# Fitting a nanobody to an aromatic site on the protease inhibitor Inh

The site on Inh, a protease inhibitor from Geothermobacter hydrogeniphilus, posed a problem of mixed chemistry. Tryptophans, tyrosines and leucines lay beside arginines and aspartates, so a binder had to cover broad nonpolar faces while accommodating nearby charges. All structures and binding effects described here came from prediction, and none were measured.

Target sequence: MRRPNHERGVARLLILLLLCATTVRAEEIPLGLTDLPRLAGQWQGDLTSCDQQDCVRWETGLRLNLEPGPPPTGRWHSESYRADWQSEMRFSGGKLLLRYRDLEIPFTLHRADDGHLRLEGSYRGHWLWFPRVNHIRLDKLPAGKNAP

Starting nanobody: QVQLVESGGGSVQAGGSLRLSCAASGRTSDFFATAWFRQAPGKERENVAVINRVGDRTYYAESVKGRFTISRDNAKNTVYLQMNSLKPEDTAVYYCAAYRTPLGDPSDERTYDYWGQGTQVTVSS

Folding the sequences together gives this model.
């Protein structure tokens, strides 16, 4: 925070108002490439698919390892389907973008009430007859100091 | 090593019915989605129907909607395609395909990692 000089009290007020106006919601944290060290590590969560009628959990054992690179890479594991895949990482519009083949999922970062980090992403599914919105929620795991 | 094995193909007259089966062999078959594709002579392979493992949705190509039904028997690890009111235009090699990653477009053949060898369906006029 640097001082607006004394040039005008109105300028200081405007700077303070602009700082307040740019305050993100308490839970969402804007992302850029400099956030990569904070994002690196293990994440775990779920994948839920919703249509106009219902939501169905497609996966509850979803894991993501974000590796800083170079190049930065997301390594996914699905416990239910025993699948592993990789995503390219990039940052745009304050979001983390994870791309697998033709699918790029934007994620936003949030802080939970107990202070742990959470990533949330959504994307449209293209099942020809029934459009779906798929939701991924990932909670950051503590840096692992595993017993064995 | 997972393999998909199709069965139930054959010849039938127009208006008839066939039921195709796709059984997964090997240790385990935890596919997120299983689909039928078909390729008629001189044409590109096209998606016919999709079912996901959860079973909450099925999808059909417009050309088969109302005539074909995809279903799943999880106890037998088998996916079926019931084909009714068959037309000569349904003549093709039918392929079973599956994939595990719970992402991607299930109507796009490039999404699928596992493929059967195909079974011929011939519908005579």

Residues were numbered sequentially along each chain, without an antibody numbering scheme. In the starting model, the binder's CDR3 lay against target W85, Y100 and Y123, while CDR1 and CDR2 met target W58, Y81 and W127. Every substitution was in the binder, and each mutant was compared with the reference, the best design up to that point.

## R53Q

Predicted affinity was far lower with R53Q. In CDR2, the arginine had rested against target Y81, whose ring suits a long, cationic side chain. Glutamine is shorter and neutral, and the mutant could not be placed reliably on the target.

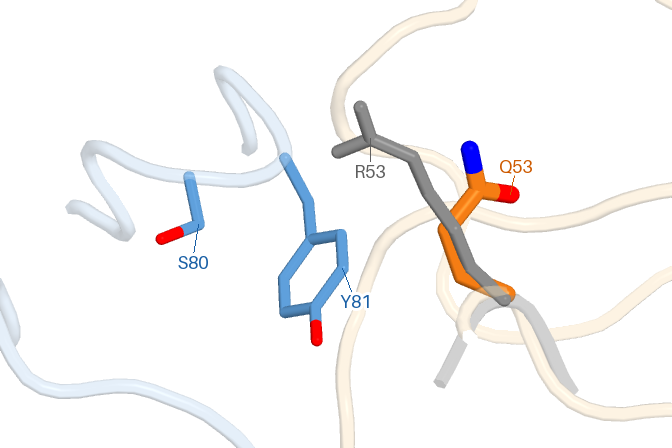
R53Q laid onto the reference pose near target S80 and Y81, with the old side chain gray, the new one orange and target residues blue. Each close-up shows one of several predicted models, with close polar atoms joined by dashes; some don't hold up in repeat predictions, and the text doesn't count them.

## R53G

R53G left predicted affinity about unchanged, and the reference stayed. Glycine gave up the contact with target Y81 and made no steady replacement. The arginine therefore seemed dispensable, and the contacts did not explain why glutamine had fared so much worse.

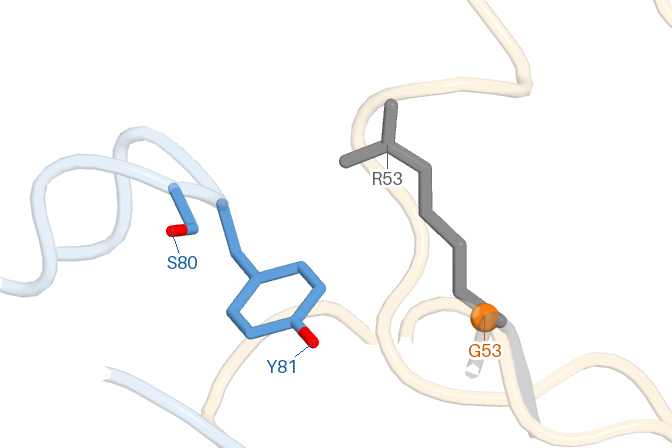
R53G near target S80 and Y81.

## Y59L

Y59L was expected to hurt badly. The CDR2 tyrosine had lain against target W127, and with leucine no dependable binding arrangement emerged. Leucine keeps nonpolar character but lacks the flat ring and hydroxyl, so hydrophobicity alone was apparently insufficient.

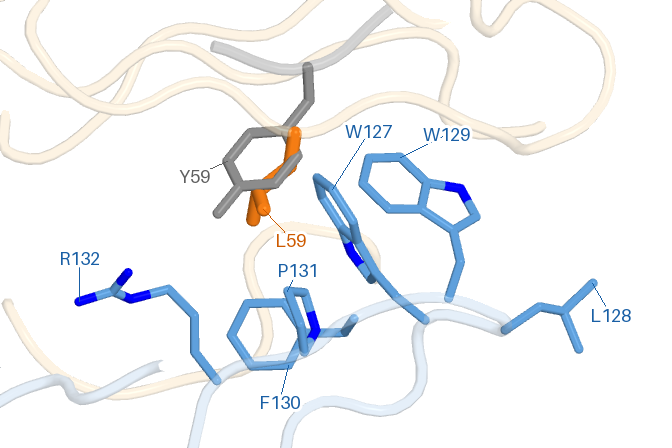
Y59L beside target W127, L128, F130 and R132.

## T28I/T101A/P102F

Together, T28I/T101A/P102F lowered predicted affinity sharply. Binder T28 in CDR1 had no steady contact, but in CDR3, T101 had met target W85 and Y100, and P102 had fitted against target L47, Y81 and W85. The mutant's placement was uncertain. Shrinking one CDR3 residue while replacing its rigid neighbor with a large ring may have spoiled the fit, though no substitution was isolated.

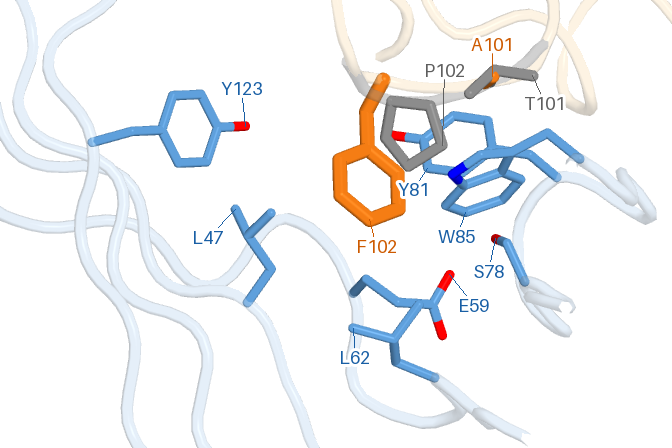
P102F and T101A near target L47, S78, Y81 and W85.

## F31M

With F31M, predicted affinity fell steeply. This CDR1 phenylalanine had only grazed target Y81, yet the methionine mutant had no trustworthy pose. So faint a contact did not explain the loss; the ring may have supported the loop itself.

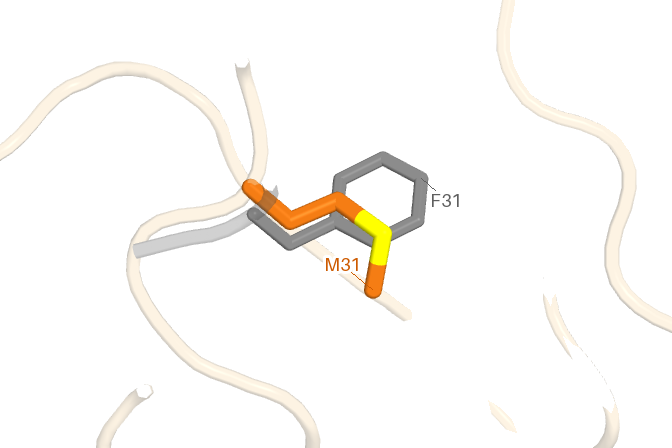
F31M laid onto the reference pose, with no target residue close enough to be drawn.

## T101V

T101V raised predicted affinity and became the reference. Valine kept the threonine's contacts with target W85 and Y100. It has the same branched shape with a methyl in place of the hydroxyl, which plausibly suited those rings. Binder R100 also no longer sat close to target R82, possibly easing repulsion between the two positive charges.

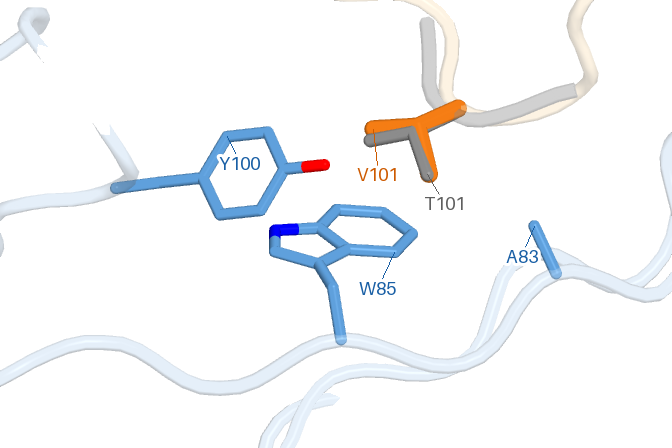
T101V beside target A83, W85 and Y100.

## V101L/S107F

The CDR3 pair V101L/S107F was expected to hurt severely. The binder adopted a different pose, in which L101 had lost the valine's hold on target W85 and Y100. Binder position 107, formerly against target L128, now met target S49, V56 and R132. Either larger side chain could have displaced the loop, and the new contacts evidently did not compensate.

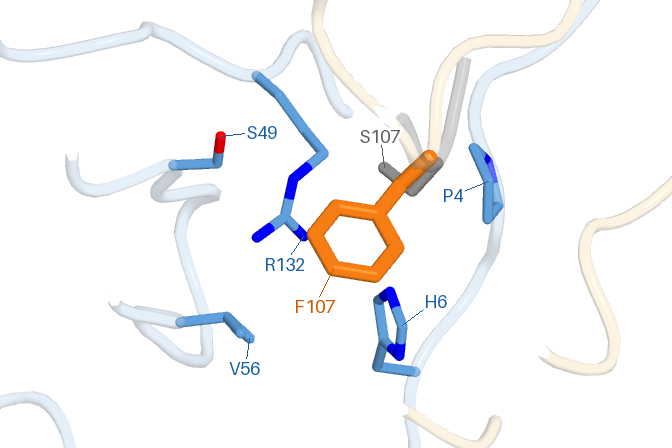
S107F near target S49, V56 and R132, with the old binder laid onto the new pose.

## F32I/Y59P/G104K

Predicted affinity was much lower for F32I/Y59P/G104K, and the pose shifted. In CDR1, F32 had spanned target W58, Y81 and W127, whereas isoleucine reached only Y81. Proline at binder 59 lost target W127 and L128 and merely brushed Y81. In CDR3, lysine replaced a glycine without steady contacts and only skimmed target W58, D102 and G125. Losing two aromatic rings was a plausible cause, but the effects could not be separated.

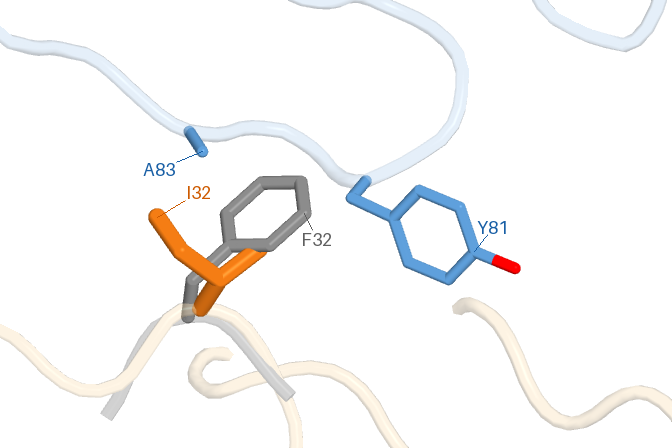
F32I near target Y81 and A83, with the old binder laid onto the new pose.

## L103A

L103A was expected to hurt greatly. The CDR3 leucine had nestled among target W85, L103 and Y123, and the alanine mutant could not be positioned with confidence. A lone methyl probably left this hydrophobic patch underfilled.

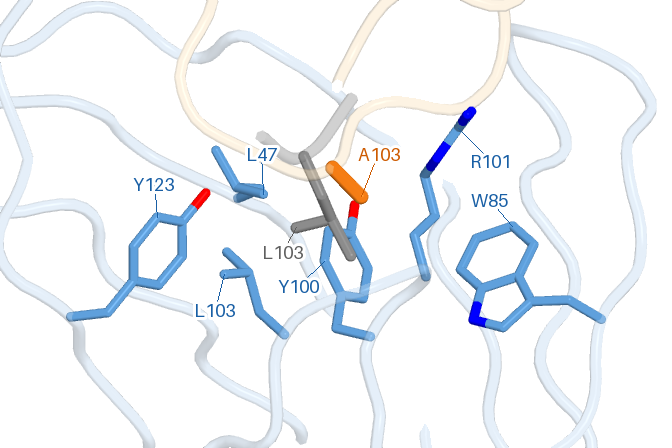
Binder L103A among target W85, Y100, L103 and Y123.

## F31Q/Y99K

F31Q/Y99K gave far lower predicted affinity. Binder F31 and the CDR3 residue Y99 had made only glancing contacts, with target Y81 and W127 respectively, yet the mutant had no reliable pose. As with F31M, direct contacts explained little, and the rings may have mattered for loop shape.

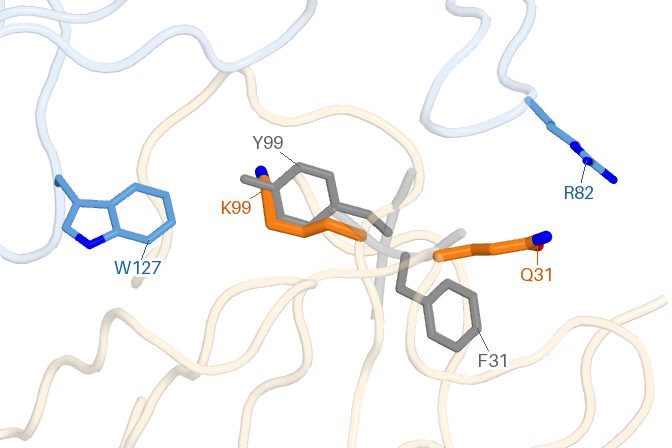
F31Q and Y99K laid onto the reference pose near target R82 and W127.

## R53F/D113G

Predicted affinity dropped heavily with R53F/D113G. In this reference, binder R53 had hydrogen-bonded to the backbone of target S80 and leaned on Y81, while D113 in CDR3 had formed a salt bridge with target R101. Neither new side chain could supply those polar interactions, and the complex was poorly defined. Either substitution could have been responsible.

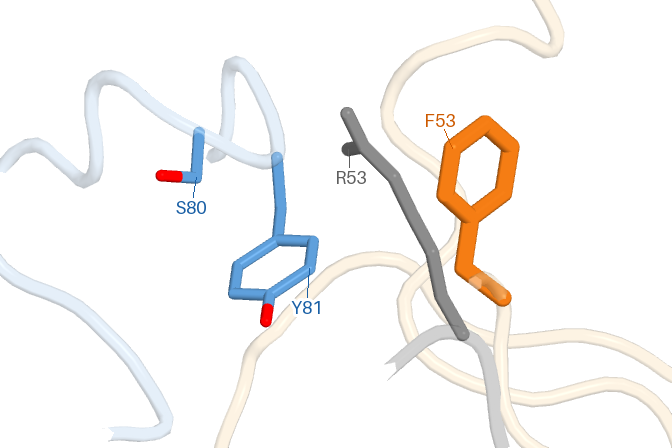
R53F laid onto the reference pose near target S80 and Y81.

## D30I/P102V/D113N

D30I/P102V/D113N was also expected to hurt considerably. It neutralized binder D30 in CDR1 and D113, the salt-bridge partners of target R82 and R101. It also removed the proline ring that had sat against target L47, Y81 and W85. No credible pose remained, which could have reflected lost charge pairing, a looser CDR3, or both.

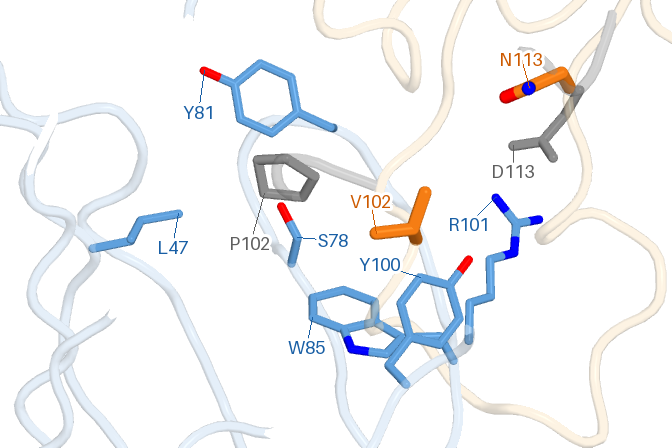
P102V and D113N laid onto the reference pose near target Y81, W85 and R101.

## N52P/R53G/V101T

Predicted affinity was higher with N52P/R53G/V101T, which became the reference. In CDR2, proline kept the asparagine's contact with target W127, while glycine gave up target S80 and Y81. The restored threonine still met target W85 and Y100, and binder P102 gained target S78. Earlier, R53G alone had been neutral and valine had outperformed threonine. That hinted at a benefit from proline or a reshaped Pro-Gly turn, but only the combination was tested.

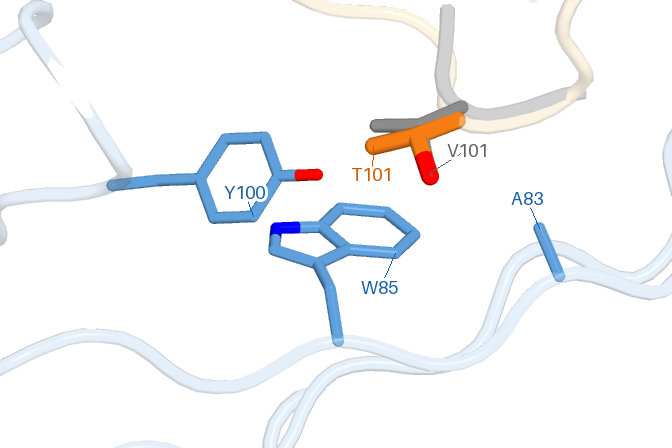
V101T beside target A83, W85 and Y100.

## Y59S/L103F

Y59S/L103F lowered predicted affinity. Serine still touched target W127 and L128 but lost the tyrosine's contact with target F130 and its hydrogen bond to R132. Phenylalanine at binder 103 kept target W85, Y100 and L103 and reached W76, I105 and I136, but left Y123. Elsewhere, binder R27, P52 and R57 gained contacts as V54 lost one. Broader contact did not make a better design, although the serine may have masked any benefit from phenylalanine.

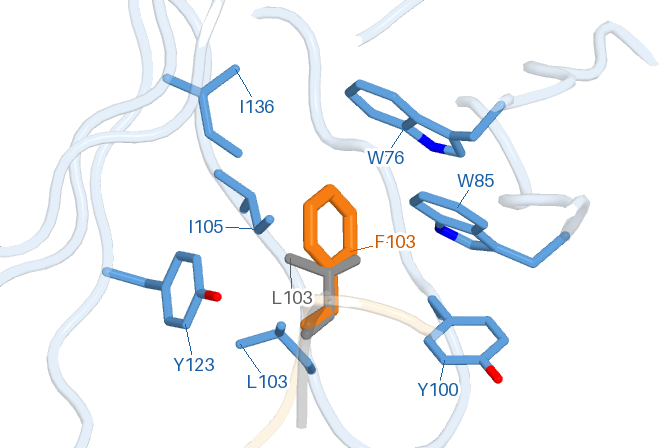
Binder L103F among target W76, W85, I105, Y123 and I136.

## T101S

T101S was expected to hurt a great deal. Serine, which lacks threonine's methyl, kept target W85 but lost Y100. Binder Y59 slipped from target W127 toward W129, and the salt bridge from binder R57 to target D51 disappeared. Taken with the valine result, this suggested that position 101 depended more on a compact branched shape than on a hydroxyl.

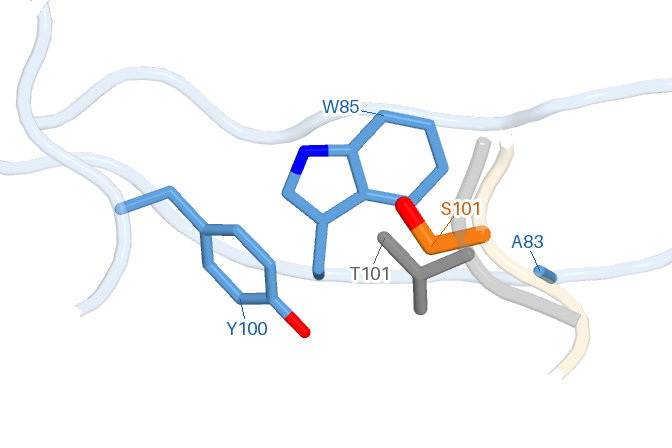
T101S beside target A83, W85 and Y100.

## V50L/P52I

The CDR2 pair V50L/P52I gave higher predicted affinity and became the reference. Leucine lost the valine's contacts with target W127 and L128, but isoleucine touched both W58 and W127, where proline had met only W127. Binder G104 gained a backbone hydrogen bond to target Y123, R27 reached target R82, and R57 met W58 while losing its salt bridge to target D51. Binder F32 left W127, and V54 left W58. A nonpolar side chain spanning both tryptophans offered a plausible explanation, though neither substitution was tested alone.

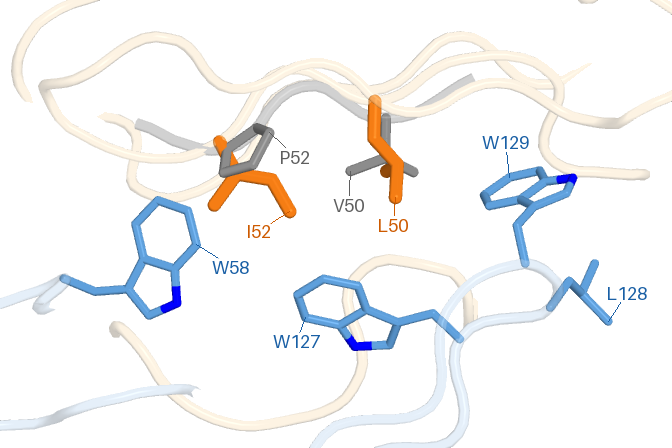
V50L and P52I near target W58, W127 and L128.

## F32L/P102Y/T111D

For F32L/P102Y/T111D, predicted affinity was far lower. Binder F32 had contacted target W58 and Y81, P102 had fitted against target S78, Y81 and W85, and T111 in CDR3 had only brushed target R101. Aspartate might have paired with that arginine, but the mutant yielded no convincing pose. Losing the ring at 32 or crowding position 102 may have been to blame.

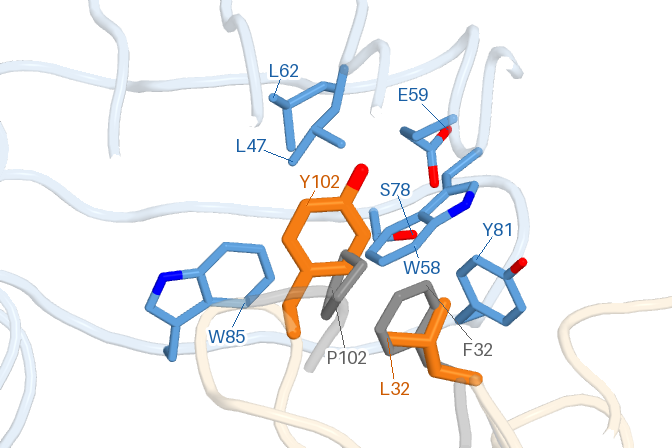
P102Y and F32L near target W58, S78, Y81 and W85.

## The resulting design

The V50L/P52I mutant was the best overall, with a confidently modelled interface and far higher predicted affinity than the start. Its net substitutions were V50L/N52I/R53G, since position 101 had returned to threonine.

Final nanobody: QVQLVESGGGSVQAGGSLRLSCAASGRTSDFFATAWFRQAPGKERENVALIIGVGDRTYYAESVKGRFTISRDNAKNTVYLQMNSLKPEDTAVYYCAAYRTPLGDPSDERTYDYWGQGTQVTVSS

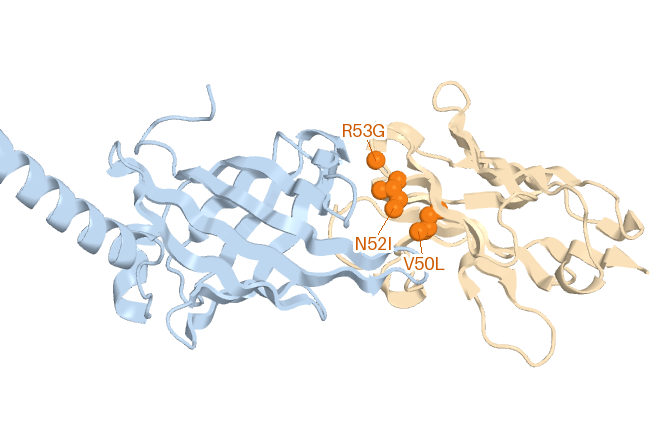
The final complex, with the target pale blue, the binder pale orange and side chains that differ from the start as orange spheres.

## What this target wants from a binder

The predictions favored a closely fitted CDR3. Binder position 101 needed a small branched residue, threonine or valine, against target W85 and Y100. P102 sat against target Y81 and W85, and binder L103 supplied nonpolar bulk among target W85, L103 and Y123. Serine at 101 and alanine at 103 were strongly disfavored. Every mutant replacing P102 also fared badly, though each carried other substitutions.

Around that core, the models favored aromatic rings at binder 32, against target W58 and Y81, and at 59, against target W127 and F130. Nonpolar I52 bridged target W58 and W127 in the best design, alongside L50. Binder D30 and D113 paired with target R82 and R101, making these acids worth keeping, although neither was tested alone.

The predictions also argued against trading away binder F31 despite its faint contact, and against glutamine at 53, where glycine was tolerated. Above all, they disfavored stripping aromatic rings from the loops or shrinking the CDR3 side chains that met target W85.